Scientist: A lone phenylalanine stands out among the charged and aliphatic side chains of this site, on a four helix bundle protein from Gemmatimonadaceae. The binder is a nanobody, and numbering runs sequentially along each chain.

The target is: MTHNPLSLKVVQRAFALSVDVHRMADQAQDAMARLSPGMRNQLLRAVNSIALNLAEGAGHASPAKTAAFCNTAIGSCNEVELQLRLARALNIVSADADLLIEDVIEVRKMTFGFRKHVLVKPERP

The starting nanobody is: QLQLVESGGGLVQAGGSMRLSCAASRNIADMQQGWHRQAPGKQRELVAKIMDDTIRYADSVKGRFTISRDNTKNTVYLQMNSLKVEDTAVYYCAALDVNERAWYWGQGTQVTVSS

The predicted pose of the binder on its target:
Amino acid sequence: MTHNPLSLKVVQRAFALSVDVHRMADQAQDAMARLSPGMRNQLLRAVNSIALNLAEGAGHASPAKTAAFCNTAIGSCNEVELQLRLARALNIVSADADLLIEDVIEVRKMTFGFRKHVLVKPERP
Amino acid sequence: QLQLVESGGGLVQAGGSMRLSCAASRNIADMQQGWHRQAPGKQRELVAKIMDDTIRYADSVKGRFTISRDNTKNTVYLQMNSLKVEDTAVYYCAALDVNERAWYWGQGTQVTVSS
Repeated sequence: MTHNPLSLKVVQRAFALSVDVHRMADQAQDAMARLSPGMRNQLLRAVNSIALNLAEGAGHASPAKTAAFCNTAIGSCNEVELQLRLARALNIVSADADLLIEDVIEVRKMTFGFRKHVLVKPERP
Repeated sequence: QLQLVESGGGLVQAGGSMRLSCAASRNIADMQQGWHRQAPGKQRELVAKIMDDTIRYADSVKGRFTISRDNTKNTVYLQMNSLKVEDTAVYYCAALDVNERAWYWGQGTQVTVSS
């Protein structure tokens, strides 16, 4: 297990996702404010939460605490996906948002894999 | 502290092909790289991005453009086939260093597609 949270691939992918979602939200900020007030803040909070929780979980020695951080990150992935699909359905963002939906689905899958990995290890808190 | 230098742009006829290169001043293997473009009067838009083995393309270029990376040469490529006049833009290389949390852009290279 590494000691650097950013050395894990899932944390790296979640950070890249956060940057990409921030850029999209910035480009769409006027439409978001007009058509769905509060969406920008909710989306950015949720996407930042993915990377932050994965980084915190990756830094723990306790498999149970790591898994709990993964669970929170998975919930944030679900929220991001819903918000992106809503923004797409409301025509607040272009079809290029579908690329971010694919990215968050992949991060969620990787997070499930990370959680499974730590839960099958014999180490205990 | 990362320099990105694009090359390969120029004038090409519609239906033609062109390859852009982006040379990085140091190792980019752990970064997300992408190509963006900006046509006159429009916002800069993503064309393609690559991180690890994951590649994404904007809908407008799928099937015509291919992004690739040679980590031994610290270079990212954009192969552009079946070019259309609407592909005319300044193309920018971008890199996101997820470990240092820094974002870098090249100066851009002009691609002009004539009918």

Colleague: The structures and binding effects all come from evaluating computer-built interfaces, and none is measured.

Scientist: The binder's Arg56, in CDR2, forms salt bridges with the target's Glu102, Asp103 and Glu106 and rests against Leu99, but also lies near the target's like-charged Arg13. What does Arg56Leu do?

Colleague: It is predicted to be very harmful, and no reliable binding arrangement emerges. Leucine could suit the target's Leu99, but it cannot pair with the acids, which probably matter more.

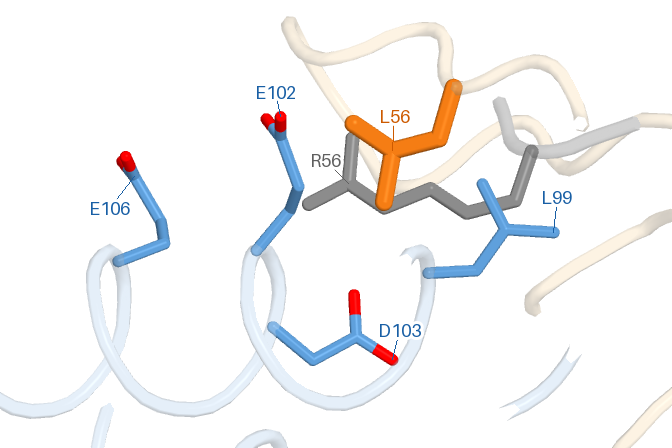
Arg56Leu, with the old side chain in gray, the new one in orange, and target Leu99, Glu102, Asp103 and Glu106 in blue. Only one of the repeated predictions is pictured each time, with dashes for its possible hydrogen bonds; a bond that most other predictions lack is treated as absent in the text.

Scientist: What about Arg56His, facing the same acids?

Colleague: The modelled interface deteriorates sharply, again with no dependable placement. Histidine is shorter and mostly uncharged at neutral pH, so it likely cannot replace the salt bridges.

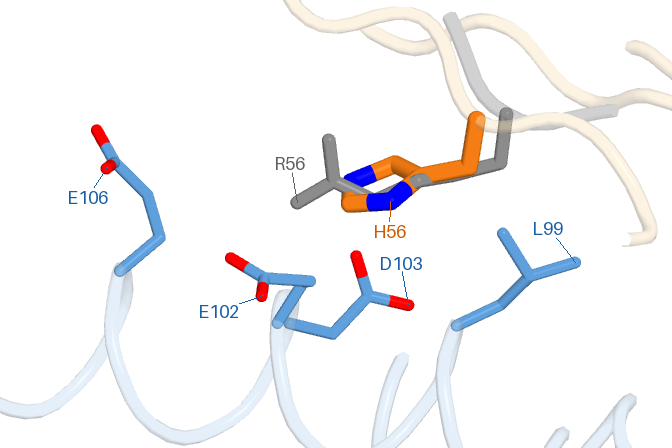
Arg56His beside target Leu99, Glu102, Asp103 and Glu106.

Scientist: Asp30, in the binder's CDR1, only grazes the target's Lys9. How does Asp30Tyr fare?

Colleague: It is predicted to be harmless but no help, so Asp30 stays. The tyrosine finds no lasting contact, suggesting a peripheral position.

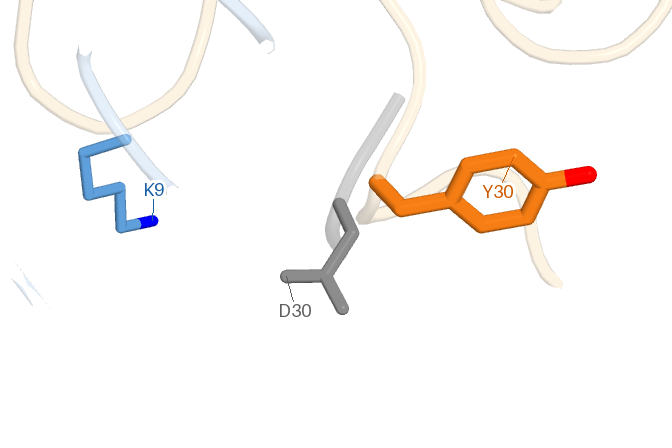
Asp30Tyr with target Lys9.

Scientist: And Arg56Glu, replacing the binder's bridges to the acidic cluster?

Colleague: This variant is a far poorer predicted binder than the starting design, and its docking is uncertain. A negative charge is presumably repelled by the target's acids.

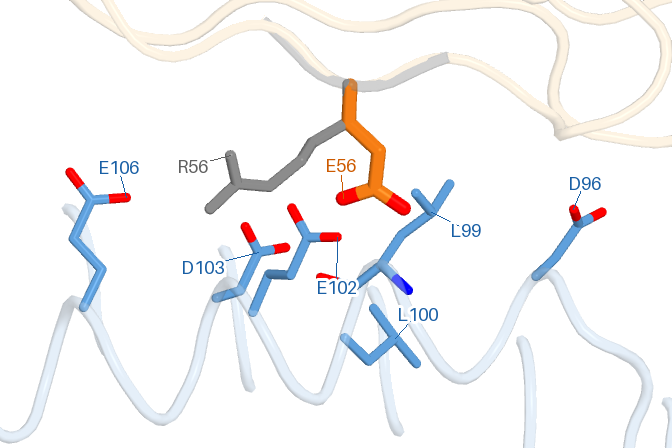
Arg56Glu laid onto the earlier design's pose, near target Leu99, Glu102, Asp103 and Glu106.

Scientist: In CDR3, the binder's Arg101 lies against that phenylalanine, the target's Phe15. What happens with Arg101Gln?

Colleague: The modelled interface improves, making this the best design so far. Glutamine keeps the Phe15 contact and also meets the target's Leu6. A neutral side chain may settle more easily beside these hydrophobic residues than a charged one.

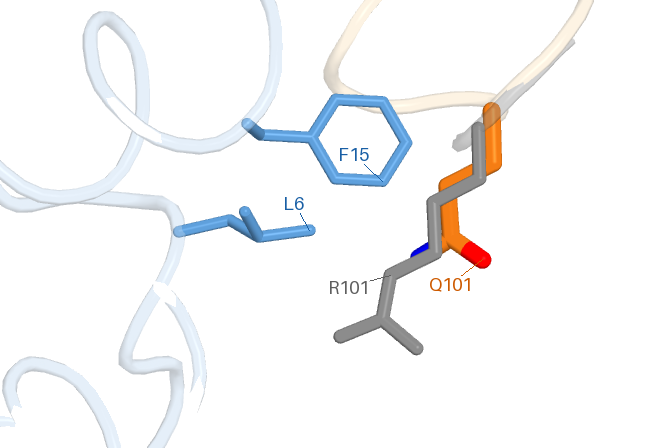
Arg101Gln with target Leu6 and Phe15.

Scientist: Met51, in the binder's CDR2, nestles against the target's Gln12, Arg13 and Ala16. What does adding Met51Trp do?

Colleague: It is predicted to be very harmful, leaving no trustworthy model of the complex. The rigid double ring probably cannot fit where flexible methionine lies along the helix.

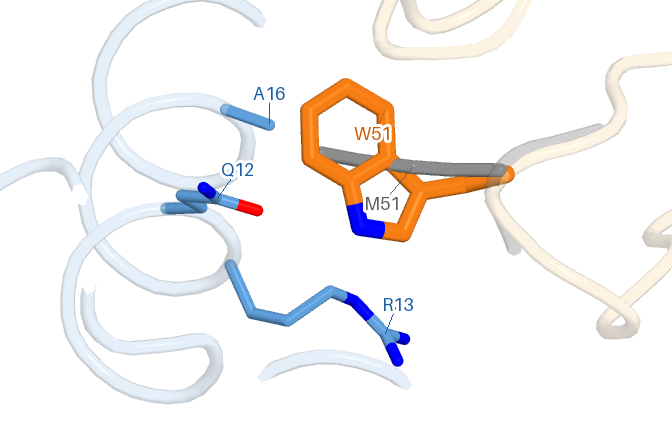
Met51Trp laid onto the earlier design's pose, with target Gln12, Arg13 and Ala16.

Scientist: Nearby, the binder's Thr54 hydrogen-bonds to the target's Arg13 and Glu106. What about Thr54Asn?

Colleague: The modelled interface deteriorates greatly. Asparagine keeps only the bond to Glu106, and the binder's framework Gln43 loses its bond to the backbone of target Gln27. Threonine's hydroxyl, both a donor and an acceptor, seems well placed to serve two partners.

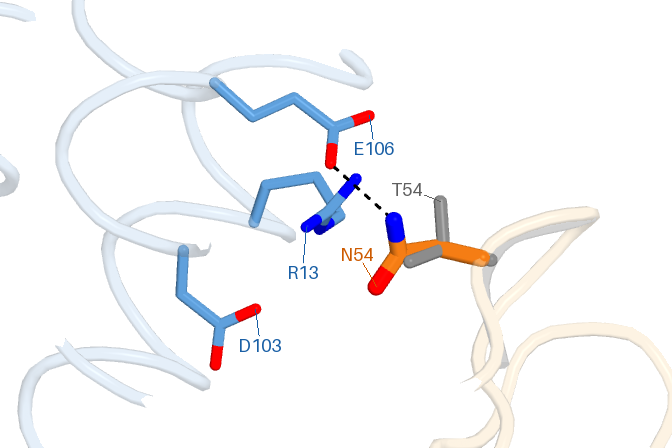
Thr54Asn among target Arg13, Asp103 and Glu106.

Scientist: Asp52, in the same binder loop, forms a salt bridge with the target's Lys9. How does Asp52Trp do?

Colleague: It gives a far poorer predicted binder, with no convincing placement. Either the lost charge or the added bulk could be responsible.

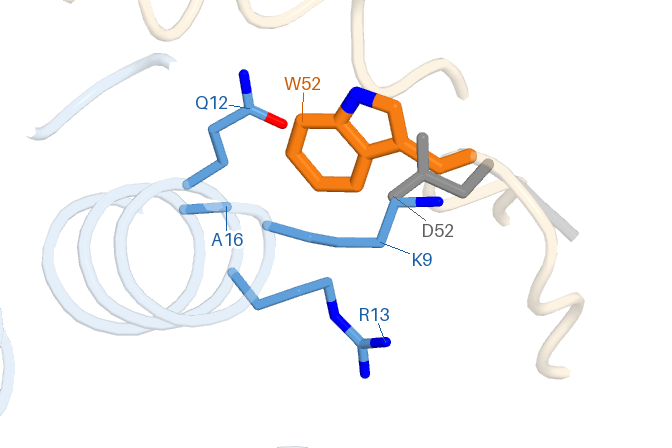
Asp52Trp near target Lys9, Gln12, Arg13 and Ala16.

Scientist: The binder's Trp103, in CDR3, leans on the target's Val19 and Arg23. What comes of Trp103Tyr?

Colleague: The change is predicted to be helpful, and it joins Arg101Gln in the best design so far. Tyrosine touches the same residues, so the contacts alone do not explain the gain.

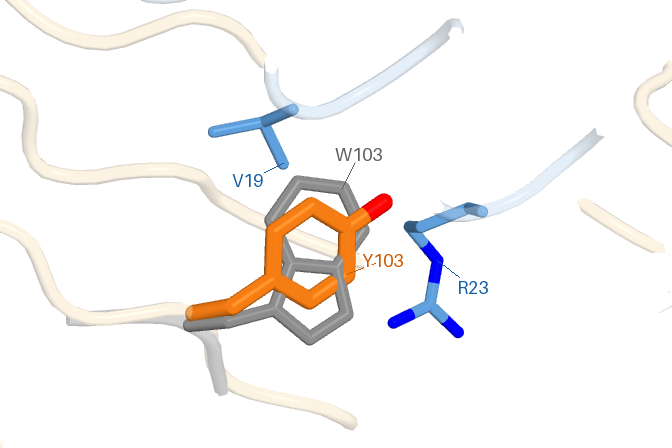
Trp103Tyr with target Val19 and Arg23.

Scientist: Val98, also in CDR3, now sits against the target's Leu6, Gln12 and Phe15. And Val98Met?

Colleague: The modelled interface holds about level, so valine stays. Methionine keeps Gln12 and Phe15 but loses Leu6, while the binder's Leu46 gains contact with target Leu99. These shifts may offset each other.

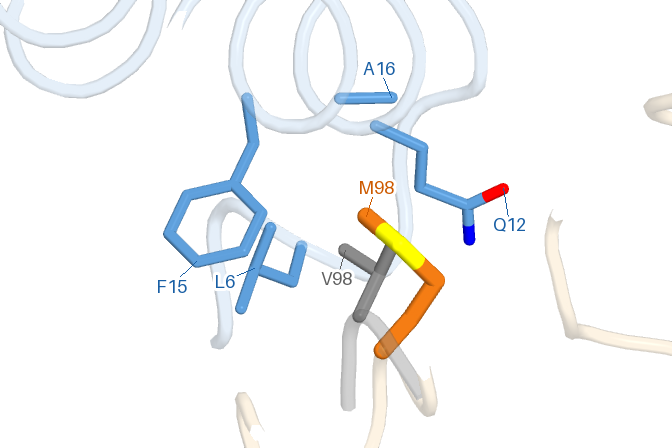
Val98Met among target Leu6, Gln12, Phe15 and Ala16.

Scientist: The binder's Gln101 touches the target's Leu6 and Phe15. What does Gln101Ile do?

Colleague: That variant is a poorer predicted binder, so glutamine remains. Isoleucine retains only Phe15, perhaps because its shorter, branched shape cannot reach Leu6. Hydrophobicity alone appears insufficient.

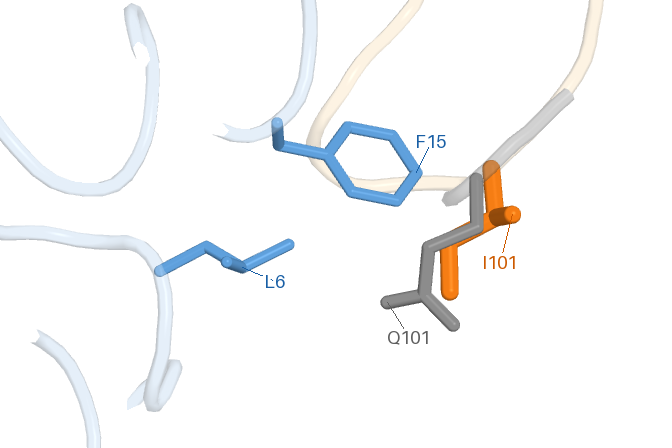
Gln101Ile beside target Leu6 and Phe15.

Scientist: Back at the binder's Thr54, bonded to target Arg13 and Glu106, how does Thr54Ile fare?

Colleague: It is predicted to be harmful. Isoleucine rests on Arg13 but makes neither hydrogen bond. The binder's Met51 gains a backbone bond to Arg13, while its Arg56 loses the bridge to Glu106. The hydroxyl may therefore help organize the surrounding polar network.

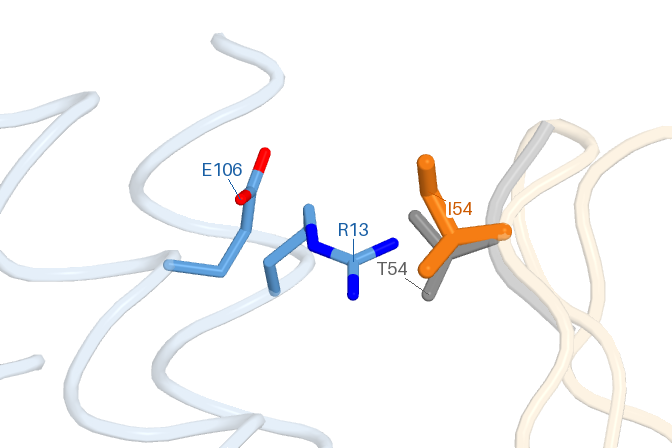
Thr54Ile with target Arg13 and Glu106.

Scientist: What about Met51Leu, where the binder's methionine spans target Gln12, Arg13 and Ala16?

Colleague: The modelled interface deteriorates badly. Leucine touches only Arg13. Together with the tryptophan variant, this suggests that the spot needs a long, slender side chain.

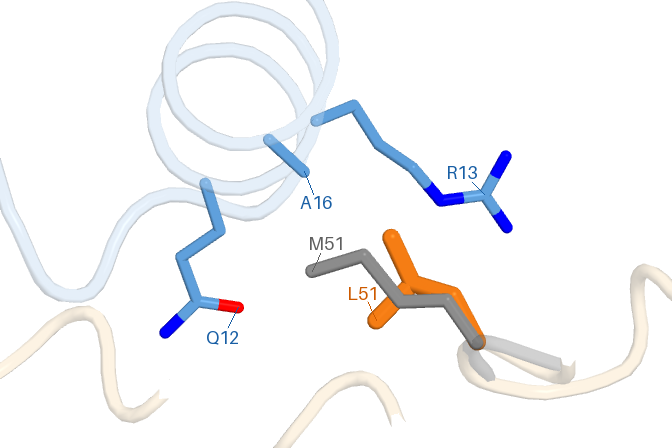
Met51Leu alongside target Gln12, Arg13 and Ala16.

Scientist: Besides its salt bridges, the binder's Arg56 now hydrogen-bonds to the backbone of target Glu102. What happens with Arg56Tyr?

Colleague: It is predicted to be very harmful, and the nanobody cannot be placed with confidence. Tyrosine offers length and a hydroxyl, but the missing positive charge probably outweighs both.

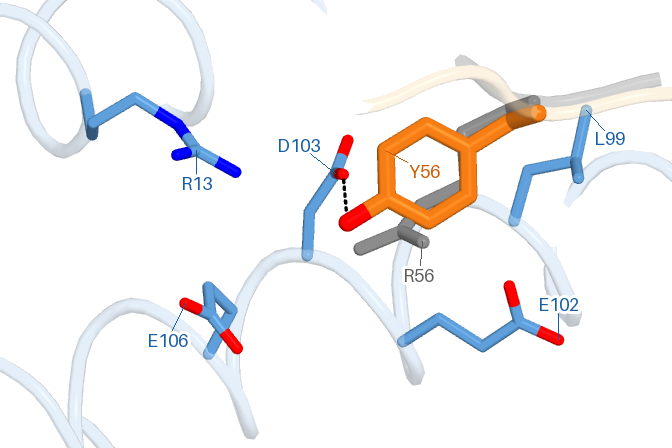
Arg56Tyr with target Arg13, Leu99, Glu102, Asp103 and Glu106.

Scientist: And Arg56Lys, against those same partners?

Colleague: It is a far poorer predicted binder. Lysine bridges to target Asp103 and Glu106 and remains near Arg13, but loses Glu102 and Leu99, although the binder's Leu46 picks up Leu99. Charge alone seems inadequate, as arginine's broad guanidinium group can engage more partners at once.

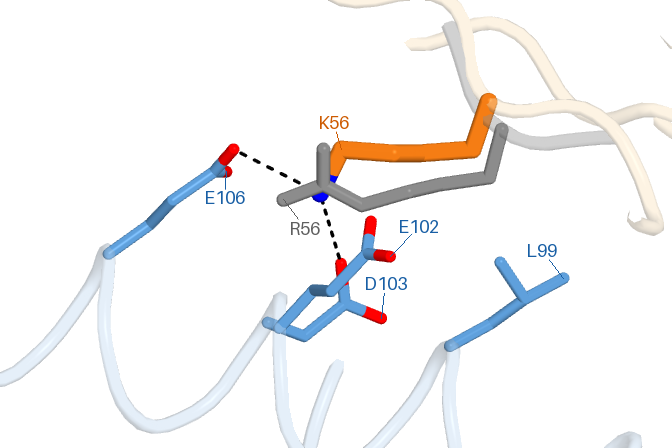
Arg56Lys facing target Leu99, Glu102, Asp103 and Glu106.

Scientist: How does Val98Arg do, where the binder's valine meets target Leu6, Gln12 and Phe15?

Colleague: The modelled interface deteriorates severely, with no reliable docking. A long, charged side chain is probably hard to bury in this largely hydrophobic spot.

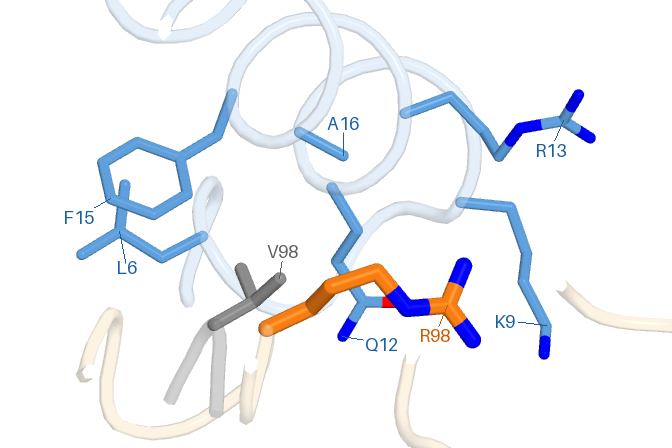
Val98Arg near target Leu6, Lys9, Gln12, Arg13 and Phe15.

Scientist: What about Asp30Thr, where the binder brushes the target's Lys9?

Colleague: It is predicted to be harmless, with no gain, and is not kept. Like tyrosine, threonine makes no persistent contact with the target.

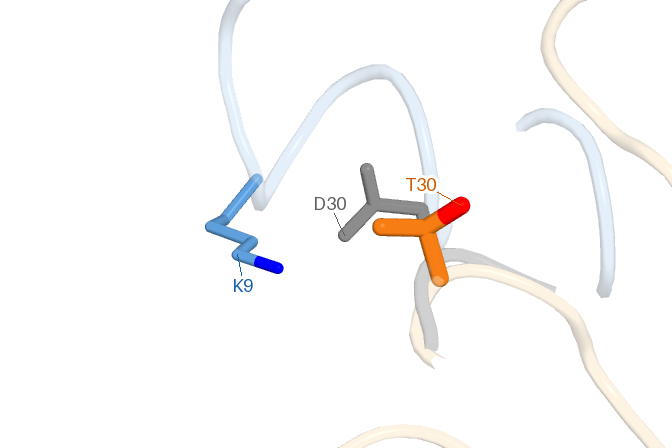
Asp30Thr with target Lys9.

Scientist: Asn99, in the binder's CDR3, only skims the target's Leu6 and Gln12. What does Asn99Gln do?

Colleague: It yields a better predicted binder and is kept. Glutamine hydrogen-bonds to the target's Asn4 and the backbone of Leu6, and also lies against Leu6. Its extra methylene probably brings the amide within reach.

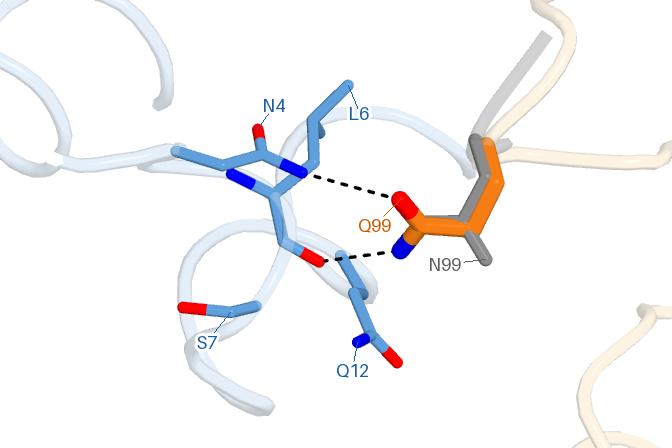
Asn99Gln with target Asn4, Leu6, Ser7 and Gln12.

Scientist: Which design is best overall?

Colleague: The one carrying Arg101Gln, Trp103Tyr and Asn99Gln, all in CDR3. It is a far better predicted binder than the start, and its interface is modelled with confidence.

Its sequence is: QLQLVESGGGLVQAGGSMRLSCAASRNIADMQQGWHRQAPGKQRELVAKIMDDTIRYADSVKGRFTISRDNTKNTVYLQMNSLKVEDTAVYYCAALDVQEQAYYWGQGTQVTVSS

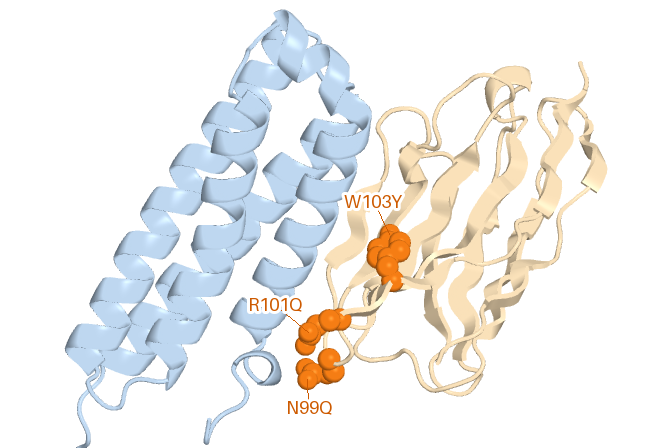
The whole final complex, with the target pale blue, the binder pale orange, and side chains that differ from the start as orange spheres.

Scientist: So what does this target want from a binder?

Colleague: The predictions favor a closely matched CDR2. That means Arg56 for the target's Glu102, Asp103 and Glu106, the hydroxyl of Thr54 between target Arg13 and Glu106, the negative Asp52 for target Lys9 and Arg13, and the flexible Met51 along the helix. The binder's Lys49 and Gln32 also engage target Asp20, though no variant tests them.

In CDR3, they favor glutamines at 99 and 101 that reach the target's Leu6, a nonpolar residue at 98 against target Phe15, and tyrosine over tryptophan at 103. Binder position 30 appears tolerant. They argue against replacing Arg56, even with lysine, and against bulk or branching at 51, tryptophan at 52, losing the hydroxyl at 54, or burying arginine at 98.